Editing a nanobody against the amidase AmpD

The target is the 1,6-anhydro-N-acetylmuramyl-L-alanine amidase AmpD from unclassified Gammaproteobacteria.

Target sequence: MLTAPTRVPLTVDTGTGLLSGVRQVLSPNFDARPAGATPEVLIVHGISLPPGEFGGPWIDRLFTGTLPADGHPFFRDLATARLSAHALIRRDGLIVQYVPLGERAWHAGVSQYRGRSGCNDFSIGVELEGSDSTPYTDAQYEQLASLTLALLEAYASMSTDRIVGHADVAPDRKSDPWATFDWPRYRALLQVKRDASGVA

Starting nanobody, numbered sequentially along the chain: QLQLVESGGGLVQAGGSLRLSCTASGFTSYMGWFRQGPGKEREFVASISSDGELTYYADSVKGRFTISRDNAKNTLYLQMNSLKSEDTAVYYCAALRIEDRYDYSLELYWGKGTRVTVSS

Here is the predicted structure of the unmutated complex.
Amino acid sequence: MLTAPTRVPLTVDTGTGLLSGVRQVLSPNFDARPAGATPEVLIVHGISLPPGEFGGPWIDRLFTGTLPADGHPFFRDLATARLSAHALIRRDGLIVQYVPLGERAWHAGVSQYRGRSGCNDFSIGVELEGSDSTPYTDAQYEQLASLTLALLEAYASMSTDRIVGHADVAPDRKSDPWATFDWPRYRALLQVKRDASGVA
Amino acid sequence: QLQLVESGGGLVQAGGSLRLSCTASGFTSYMGWFRQGPGKEREFVASISSDGELTYYADSVKGRFTISRDNAKNTLYLQMNSLKSEDTAVYYCAALRIEDRYDYSLELYWGKGTRVTVSS
């Protein structure tokens, strides 16, 4: 028995802010964007929890506020944190959405983009499961490019020149998605997908 | 920026003991020890929570290594007993600044390492 799987298209319902074709793990860790604010910037993050370990339920639990303080020494203080990203791309390319894209996730911290503070207000935060020493996977690059295309289709204020790393908006505090993220590779793949799709 | 300085590495015969120290230039939350052996990727060794109450060890060192910390001195320790040739590595201290303990995208700081060589 051999069949090619039919992919569910990766699209955004702008009315709900929900992605189609992804795993939904809805978080209580979000609030409203300021009045009139819409997504303008994609911020790419890296995460592994515990540091350097992949898989497991811990990132889902962090972003839903259910991380057990006694589960690992790294979790002790973190378990009380109020944090979330909009989505996560796991090592195998699985996309998990935690926060509706029209809502404000709590991902950027103290941050500035082109003179504007508080990047959570006008950005979408996407996590890549990875580390500062492990290359991101082919599946992650493919899915990030596909997700980016869906965001560009859905939100007119977003563009390919408004895609940055967490390190770019918080350079004194953060280094993710680290040197292990191949920006030229990602941007080339995104361009190929834009050309193939006809997205304006 | 947080600076971490390891010390206590050296040459020791198999079966012997060493105690590593790591002094931080500021207050820390999570702390841990990692190591990188010849030709290998960096691997986890042991970690300890900010309050010192919860510890976690890699299986390869469980029962032989003990992690501890002295928060008054901003210092992390690793007591290494019953050393084996496989423990030969550069040992790195890692720490999270106390002010970053609630930031999900935790930025661990790393020391430059201290070398441990276990001769057989």
């Amino acid at each position: 028995m051999l069949t090619a799987p039919t992919r569910v298209p990766l699209t955004v319902d702008t009315g709900t802010g929900l992605l189609s074709g992804v795993r939904q793990v809805l978080s209580p860790n979000f609030d409203a964007r300021p009045a009139g604010a819409t997504p303008e910037v994609l911020i790419v993050h890296g995460i592994s929890l515990p540091p350097g370990e992949f898989g497991g339920p811990w990132i889902d639990r962090l972003f839903t506020g259910t991380l057990p303080a006694d589960g690992h020494p790294f979790f002790r203080d973190l378990a009380t944190a109020r944090l979330s990203a909009h989505a996560l791309i796991r090592r195998d390319g699985l996309i998990v959405q935690y926060v509706p894209l029209g809502e404000r996730a709590w991902h950027a911290g103290v941050s500035q983009y082109r003179g504007r503070s508080g990047c959570n207000d006008f950005s979408i935060g996407v996590e890549l499961e990875g580390s500062d020493s492990t290359p991101y996977t082919d599946a992650q690059y493919e899915q990030l490019a596909s997700l980016t295309l869906a965001l560009l289709e859905a939100y007119a204020s977003m563009s390919t020149d408004r895609i940055v790393g967490h390190a770019d908006v918080a350079p004194d505090r953060k280094s993710d998605p680290w040197a292990t993220f191949d920006w030229p590779r990602y941007r080339a793949l995104l361009q190929v997908k834009r050309d193939a799709s006809g997205v304006a | 920026q947080l600076q971490l300085v390891e010390s206590g590495g050296g040459l020791v015969q198999a079966g012997g003991s060493l105690r590593l120290s790591c002094t931080a230039s500021g207050f820390t939350s999570y702390m841990g020890w990692f190591r990188q052996g010849p030709g290998k990727e960096r691997e986890f060794v042991a970690s300890i929570s900010s309050d010192g109450e919860l510890t976690y060890y890699a299986d390869s060192v469980k029962g032989r290594f003990t992690i501890s910390r002295d928060n008054a001195k901003n210092t992390l320790y690793l007591q290494m007993n019953s050393l084996k040739s496989e423990d030969t590595a550069v040992y790195y201290c890692a720490a999270l600044r106390i002010e970053d303990r609630y930031d999900y995208s935790l930025e661990l700081y790393w020391g430059k390492g201290t070398r441990v060589t276990v001769s057989s």

All structures and binding changes described here are computational predictions, not experimental observations.

The first step makes the edits L54I and L108I, and predicted affinity falls sharply. In the starting design, binder Leu54 lies against target Asp70, His72 and Pro73, while binder Leu108 has no consistent partner. Isoleucine only moves the side-chain branch closer to the backbone, yet the edited nanobody cannot be placed reliably on the target. Shape may matter at either site, and the starting design remains the incumbent.

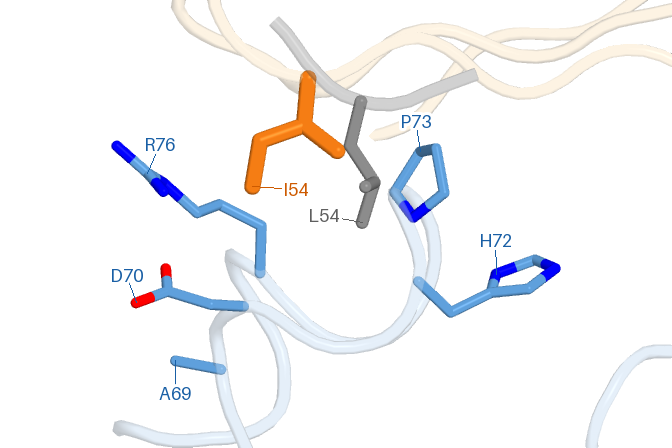
L54I is shown near target Ala69, Asp70, His72, Pro73 and Arg76, with the old side chain gray, the new one orange and target residues blue. Here and below, any dashes link polar atoms that lie close in one sampled model; the text counts only contacts that most of the models share.

The next step pairs Y30F with S105K and ranks worse than the incumbent. Binder Tyr30, in CDR1, touches target His72, Pro73 and Phe74, and phenylalanine keeps only the latter two. In CDR3, Ser105 gives up its hydrogen bond to target Asp176, and the lysine replacing it sits near target Arg173. Repulsion between these positive charges plausibly contributes, and neither edit is kept.

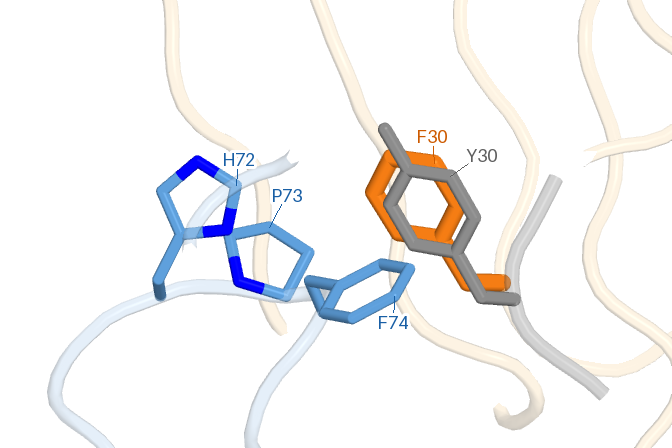
Y30F is shown with target His72, Pro73 and Phe74.

Combining Y30V and L54K is predicted to be severely damaging. Both original residues rest on target His72 and Pro73, so the step shrinks one side chain on this patch and adds a charge to another. No dependable binding arrangement emerges to show which edit is responsible, and the pair is dropped.

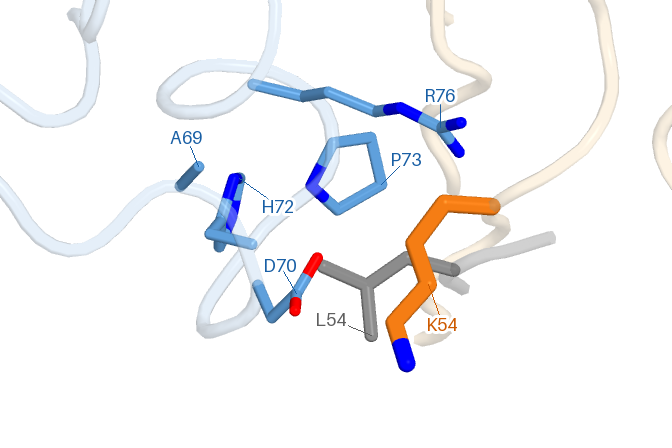
L54K is shown with target Ala69, Asp70, His72, Pro73 and Arg76.

With L54H and S105Y, the design ranks far below the incumbent. A polar ring replaces the leucine lying against target Pro73, and a bulky ring replaces the serine bonded to target Asp176. Poorer packing or crowding could be the cause, but the modelled complex is too uncertain to tell.

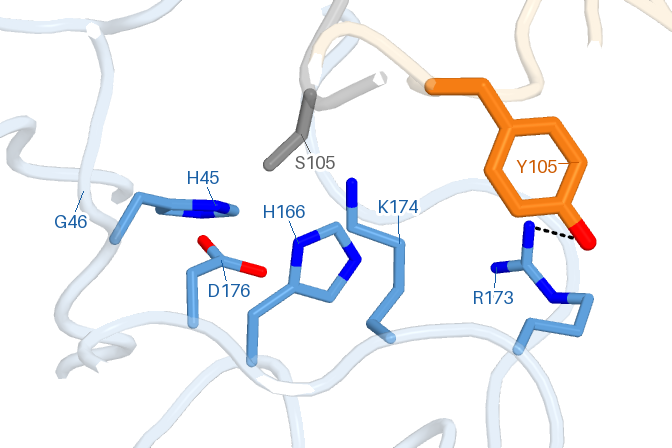
S105Y is shown with target His45, Gly46, His166, Arg173, Lys174 and Asp176.

The CDR2 edits S50H and D51E are together computed to be unfavorable. Binder Ser50 originally hydrogen-bonds to target Asp77, and binder Asp51 forms a salt bridge with target Arg76. Neither replacement holds a lasting contact, even though glutamate preserves the charge. Binder Glu53 takes over the bridge to Arg76, apparently without making up the loss, and the incumbent stands.

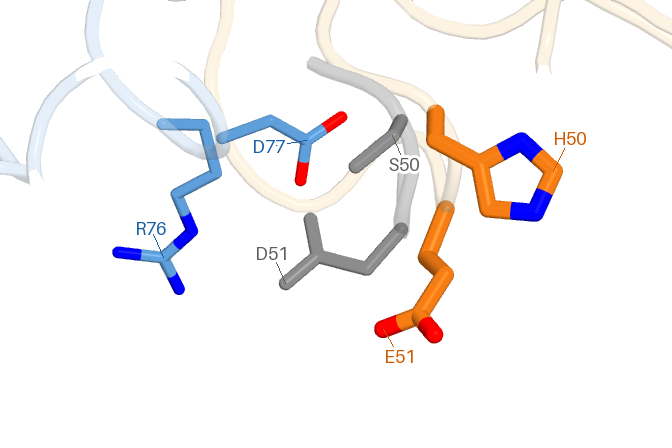
S50H and D51E are shown with target Arg76 and Asp77.

When Y30R is combined with D51S, predicted affinity falls steeply. Arginine puts a flexible, charged chain where a ring meets target His72, Pro73 and Phe74, while serine removes the charge that pairs with target Arg76. Either could unsettle the interface. The nanobody has no convincing placement, and both edits are discarded.

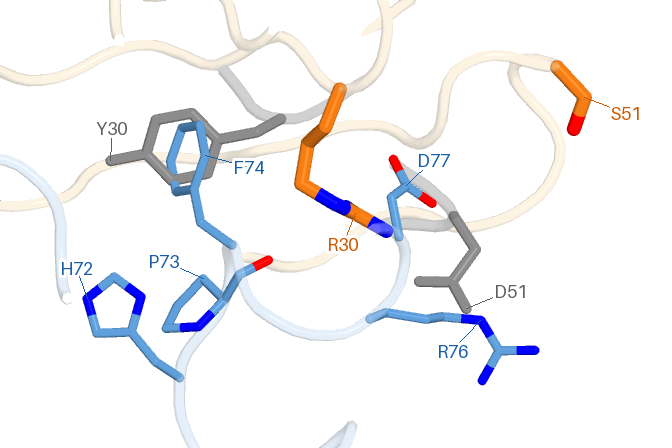
Y30R and D51S are shown with target His72, Pro73, Phe74, Arg76 and Asp77.

A step with S50L and E107Y ranks worse and is set aside. Leucine cannot reproduce the hydrogen bond from binder Ser50 to target Asp77. Binder Glu107 lies against target Lys174 and hydrogen-bonds to both the backbone and side chain of target Ser175, whereas tyrosine merely leans on Ser175. The loss of polar contacts at both sites is a likely explanation.

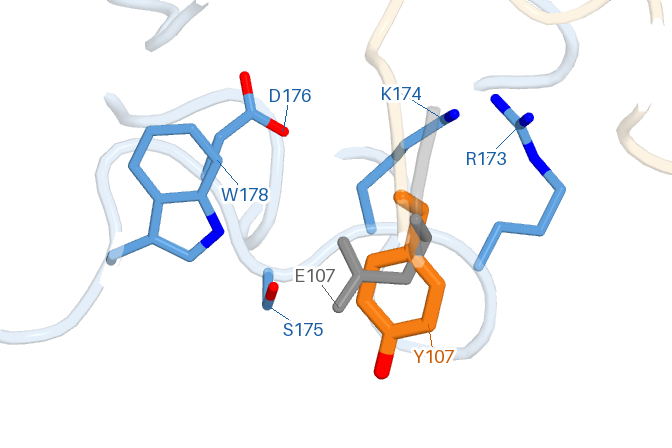
E107Y is shown with target Arg173, Lys174, Ser175, Asp176 and Trp178.

D51Y together with L108W is computed to be strongly unfavorable. The first edit removes the carboxylate facing target Arg76, and the second places a large ring at a position with no regular target contact. No trustworthy complex shows where either ring would sit, and the incumbent is retained.

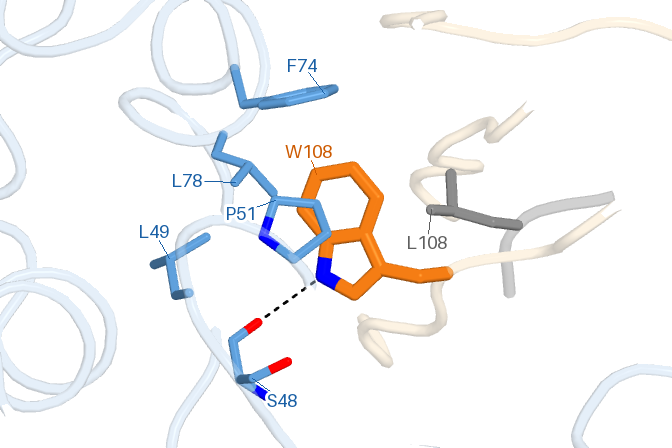
L108W is shown with target Ser48, Leu49, Pro51, Phe74 and Leu78.

The single edit Y102W is predicted to be tolerated, ranking about level with the incumbent. Binder Tyr102 touches target Asp77 and Ala81. Tryptophan keeps Ala81 and adds a hydrogen bond to target Thr80, but contacts lapse elsewhere, including the bond from binder Tyr104 to target His45. Gains and losses seem to cancel, and the tyrosine stays.

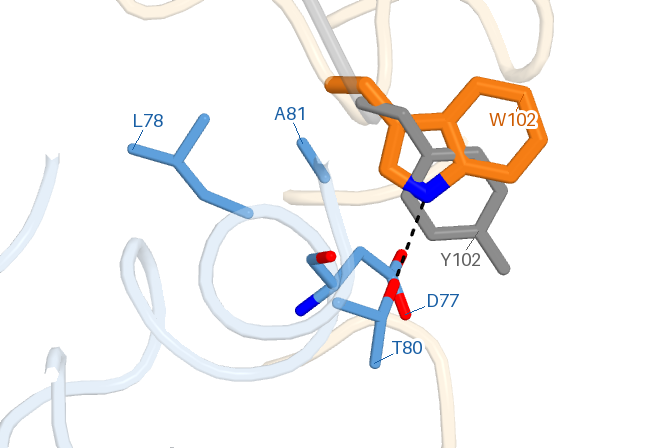
Y102W is shown with target Asp77, Leu78, Thr80 and Ala81.

Pairing S49G with L108I brings a large fall in predicted affinity. Glycine removes the small side chain that meets target Pro73 and Arg76, and it may also loosen CDR2. The nanobody's position becomes uncertain. Since L108I also appears in the first step, it could contribute to both results, and neither edit is carried forward.

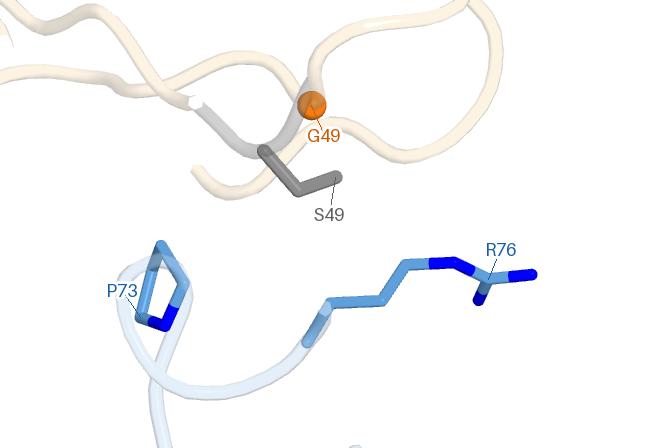
S49G is shown with target Pro73 and Arg76.

On its own, Y30M ranks far worse. Methionine still reaches target Pro73 and Phe74, though not His72, and the nanobody shifts. Binder Arg101 and Tyr102 both lose target Asp77, and Tyr102 also loses target Ala81. The cost may lie in this wider rearrangement more than in the local contact, and the edit is rejected.

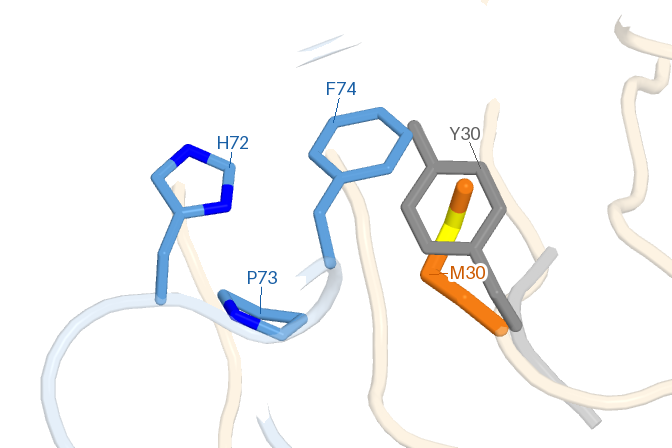
Y30M is shown with target His72, Pro73 and Phe74.

The edit S47Y is predicted to be highly damaging. Binder Ser47, at the base of CDR2, sits against target Pro73, which binder Tyr30, Ser49, Leu54 and Tyr56 also surround. There is probably no room for another ring, although no reliable structure is available to confirm a clash. Serine is retained.

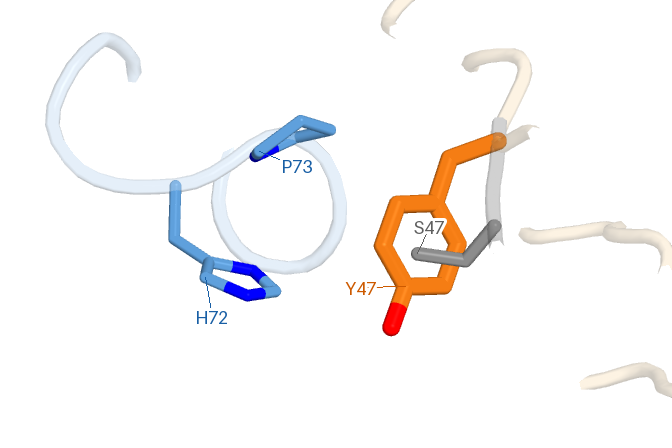
S47Y is shown with target His72 and Pro73.

With S49D, predicted affinity falls. Aspartate keeps the contacts with target Pro73 and Arg76 and even adds a salt bridge to the arginine. However, the hydrogen bonds from binder Ser50 to target Asp77 and from binder Tyr104 to target His45 disappear. The new charge pair apparently does not repay the disturbance, so the starting design is still the incumbent.

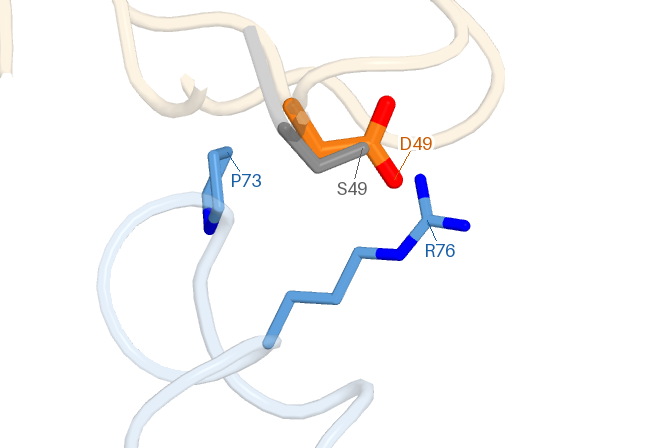
S49D is shown with target Pro73 and Arg76.

The next step joins Y30V with E107D, and predicted affinity rises. Valine keeps target Pro73 and Phe74 but releases His72, which binder Phe44 now touches. Aspartate preserves the contacts with target Lys174 and Ser175 and adds a hydrogen bond to target Trp178. Elsewhere, binder Ser47 reaches target Phe74 and binder Arg42 forms a salt bridge with target Asp132, while binder Ser50 loses its bond to target Asp77. Neither edit can be credited alone, but the result casts suspicion on L54K in the earlier step containing Y30V. This design becomes the incumbent.

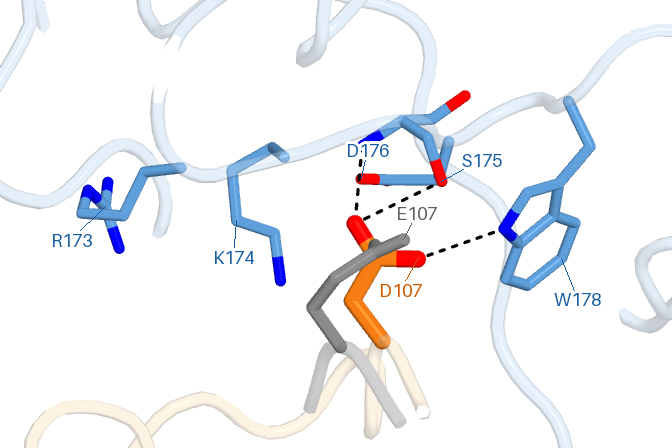
E107D is shown with target Arg173, Lys174, Ser175, Asp176 and Trp178.

Applied to that incumbent, S29Y and V30F rank far worse. Binder Ser29 now hydrogen-bonds to target Asp77, and tyrosine replaces that bond with simple packing. Phenylalanine meets target Pro73 and Phe74 as valine does, but the nanobody moves and its Phe44 and Ser47 lose their newly gained contacts. Two adjacent rings may be too bulky here, so Ser29 and Val30 remain.

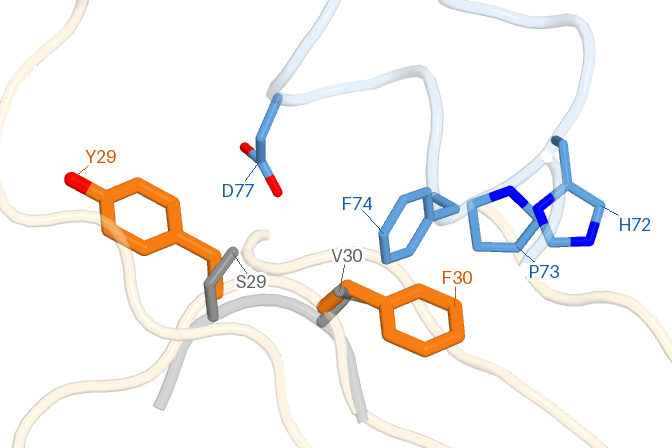
V30F and S29Y are shown with target His72, Pro73, Phe74 and Asp77.

The CDR3 edit D100Y is computed to be unfavorable. Binder Asp100 only grazes target Arg173, and tyrosine finds no stable partner. The nanobody settles differently, with its Ser29, Arg101 and Tyr102 all losing target Asp77. The local contacts explain little, though an effect on loop shape is possible. The edit is not kept.

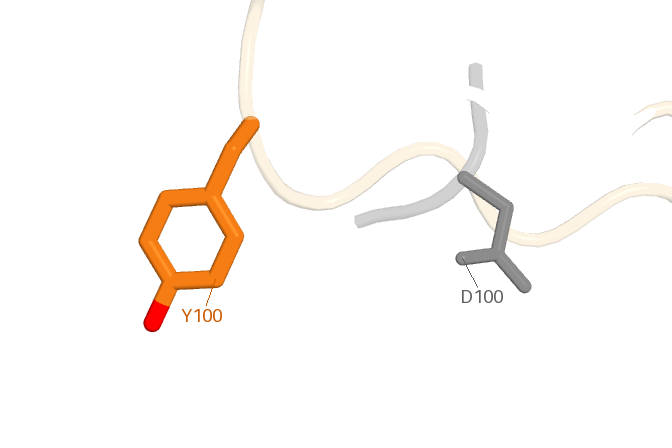
D100Y is shown with the old binder laid onto the new pose and no target residue close enough to draw.

L96R, also in CDR3, is predicted to be advantageous. Binder Leu96 has no persistent target contact, whereas the longer arginine just reaches target Phe74, Asp77 and Leu78. Binder Tyr104 gains target Ala81 while losing its bond to target His45, binder Leu106 gains target Ile47, and binder Tyr102 leaves target Asp77 and Ala81. The benefit belongs to this single edit, but such light contacts hardly account for it. A positive charge near Asp77 or a repacking of the loop may help. Arg96 joins Val30 and Asp107 in the incumbent.

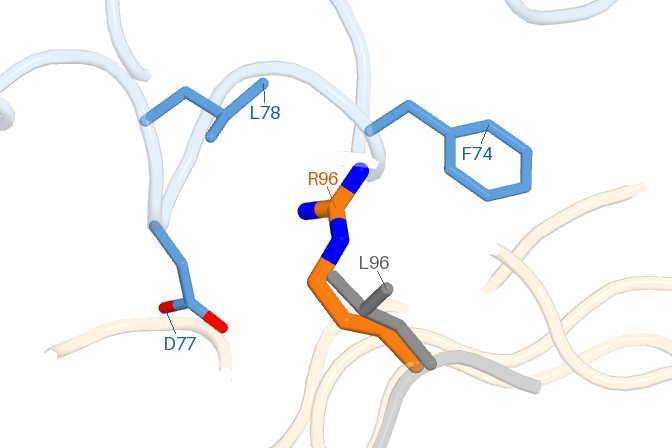
L96R is shown with target Phe74, Asp77 and Leu78.

Y104F combined with D107E ranks better than the incumbent. In the starting design, binder Tyr104 hydrogen-bonds to target His45 and Glu127, but in the incumbent it only rests against target Ala81 and Leu83. Phenylalanine keeps these nonpolar contacts and adds target Thr80, suggesting that the hydroxyl has become dispensable. D107E restores the original glutamate, which retains the incumbent's salt bridge to target Lys174 and hydrogen bonds to target Ser175 while also packing against that serine. The two contributions cannot be separated, and both edits are kept.

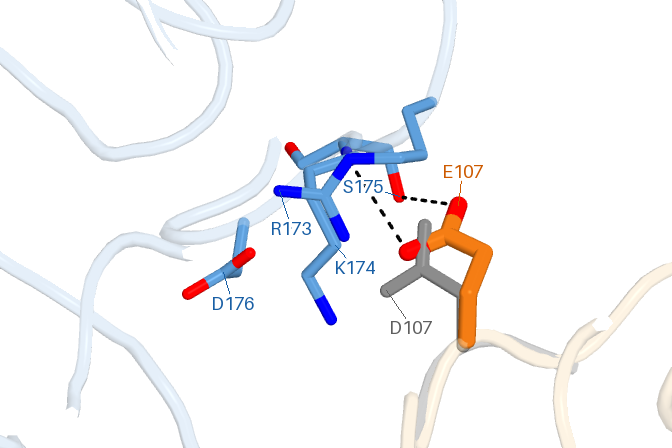
D107E is shown with target Arg173, Lys174, Ser175 and Asp176.

The best design overall carries Y30V, L96R and Y104F. It ranks far better than the starting nanobody, and its interface is predicted with confidence.

Final sequence: QLQLVESGGGLVQAGGSLRLSCTASGFTSVMGWFRQGPGKEREFVASISSDGELTYYADSVKGRFTISRDNAKNTLYLQMNSLKSEDTAVYYCAARRIEDRYDFSLELYWGKGTRVTVSS

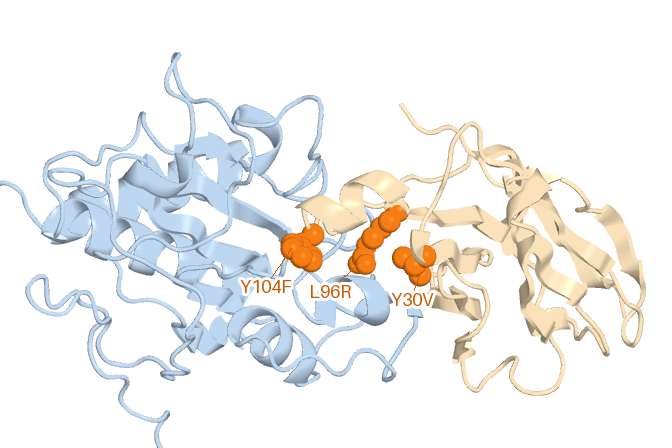
The whole final complex is shown with the target pale blue, the binder pale orange and the side chains changed by Y30V, L96R and Y104F as orange spheres.

The predictions favor a binder that fits closely around target His72, Pro73 and Phe74. Compact binder residues Val30 and Ser47 share this patch with the larger Phe34, Phe44, Leu54, Tyr56 and Leu108. Hydrophobic side chains in CDR3 extend the interface, with binder Phe104 on target Thr80, Ala81 and Leu83, and binder Leu106 on target Ile47, Leu62 and Leu78. At binder position 96 they favor arginine, which in the final model hydrogen-bonds to the backbone of target Phe74 and lies against Leu78.

Around this core, the favored design matches the target's charges. Binder Asp51 pairs with target Arg76, binder Arg101 with target Asp77, and binder Arg42 with target Asp132. An acidic side chain of either length at binder position 107 engages target Lys174 and Ser175, despite the nearby Asp176.

The clearest edits to avoid are Y30M, S47Y, S49D and D100Y, each predicted to be damaging on its own. Replacements of binder Ser29, Ser50, Asp51, Leu54, Ser105 and Leu108 are disfavored too, though only on the evidence of paired edits. Overall, the predictions favor preserving snug packing and existing charge pairs over adding aromatic bulk.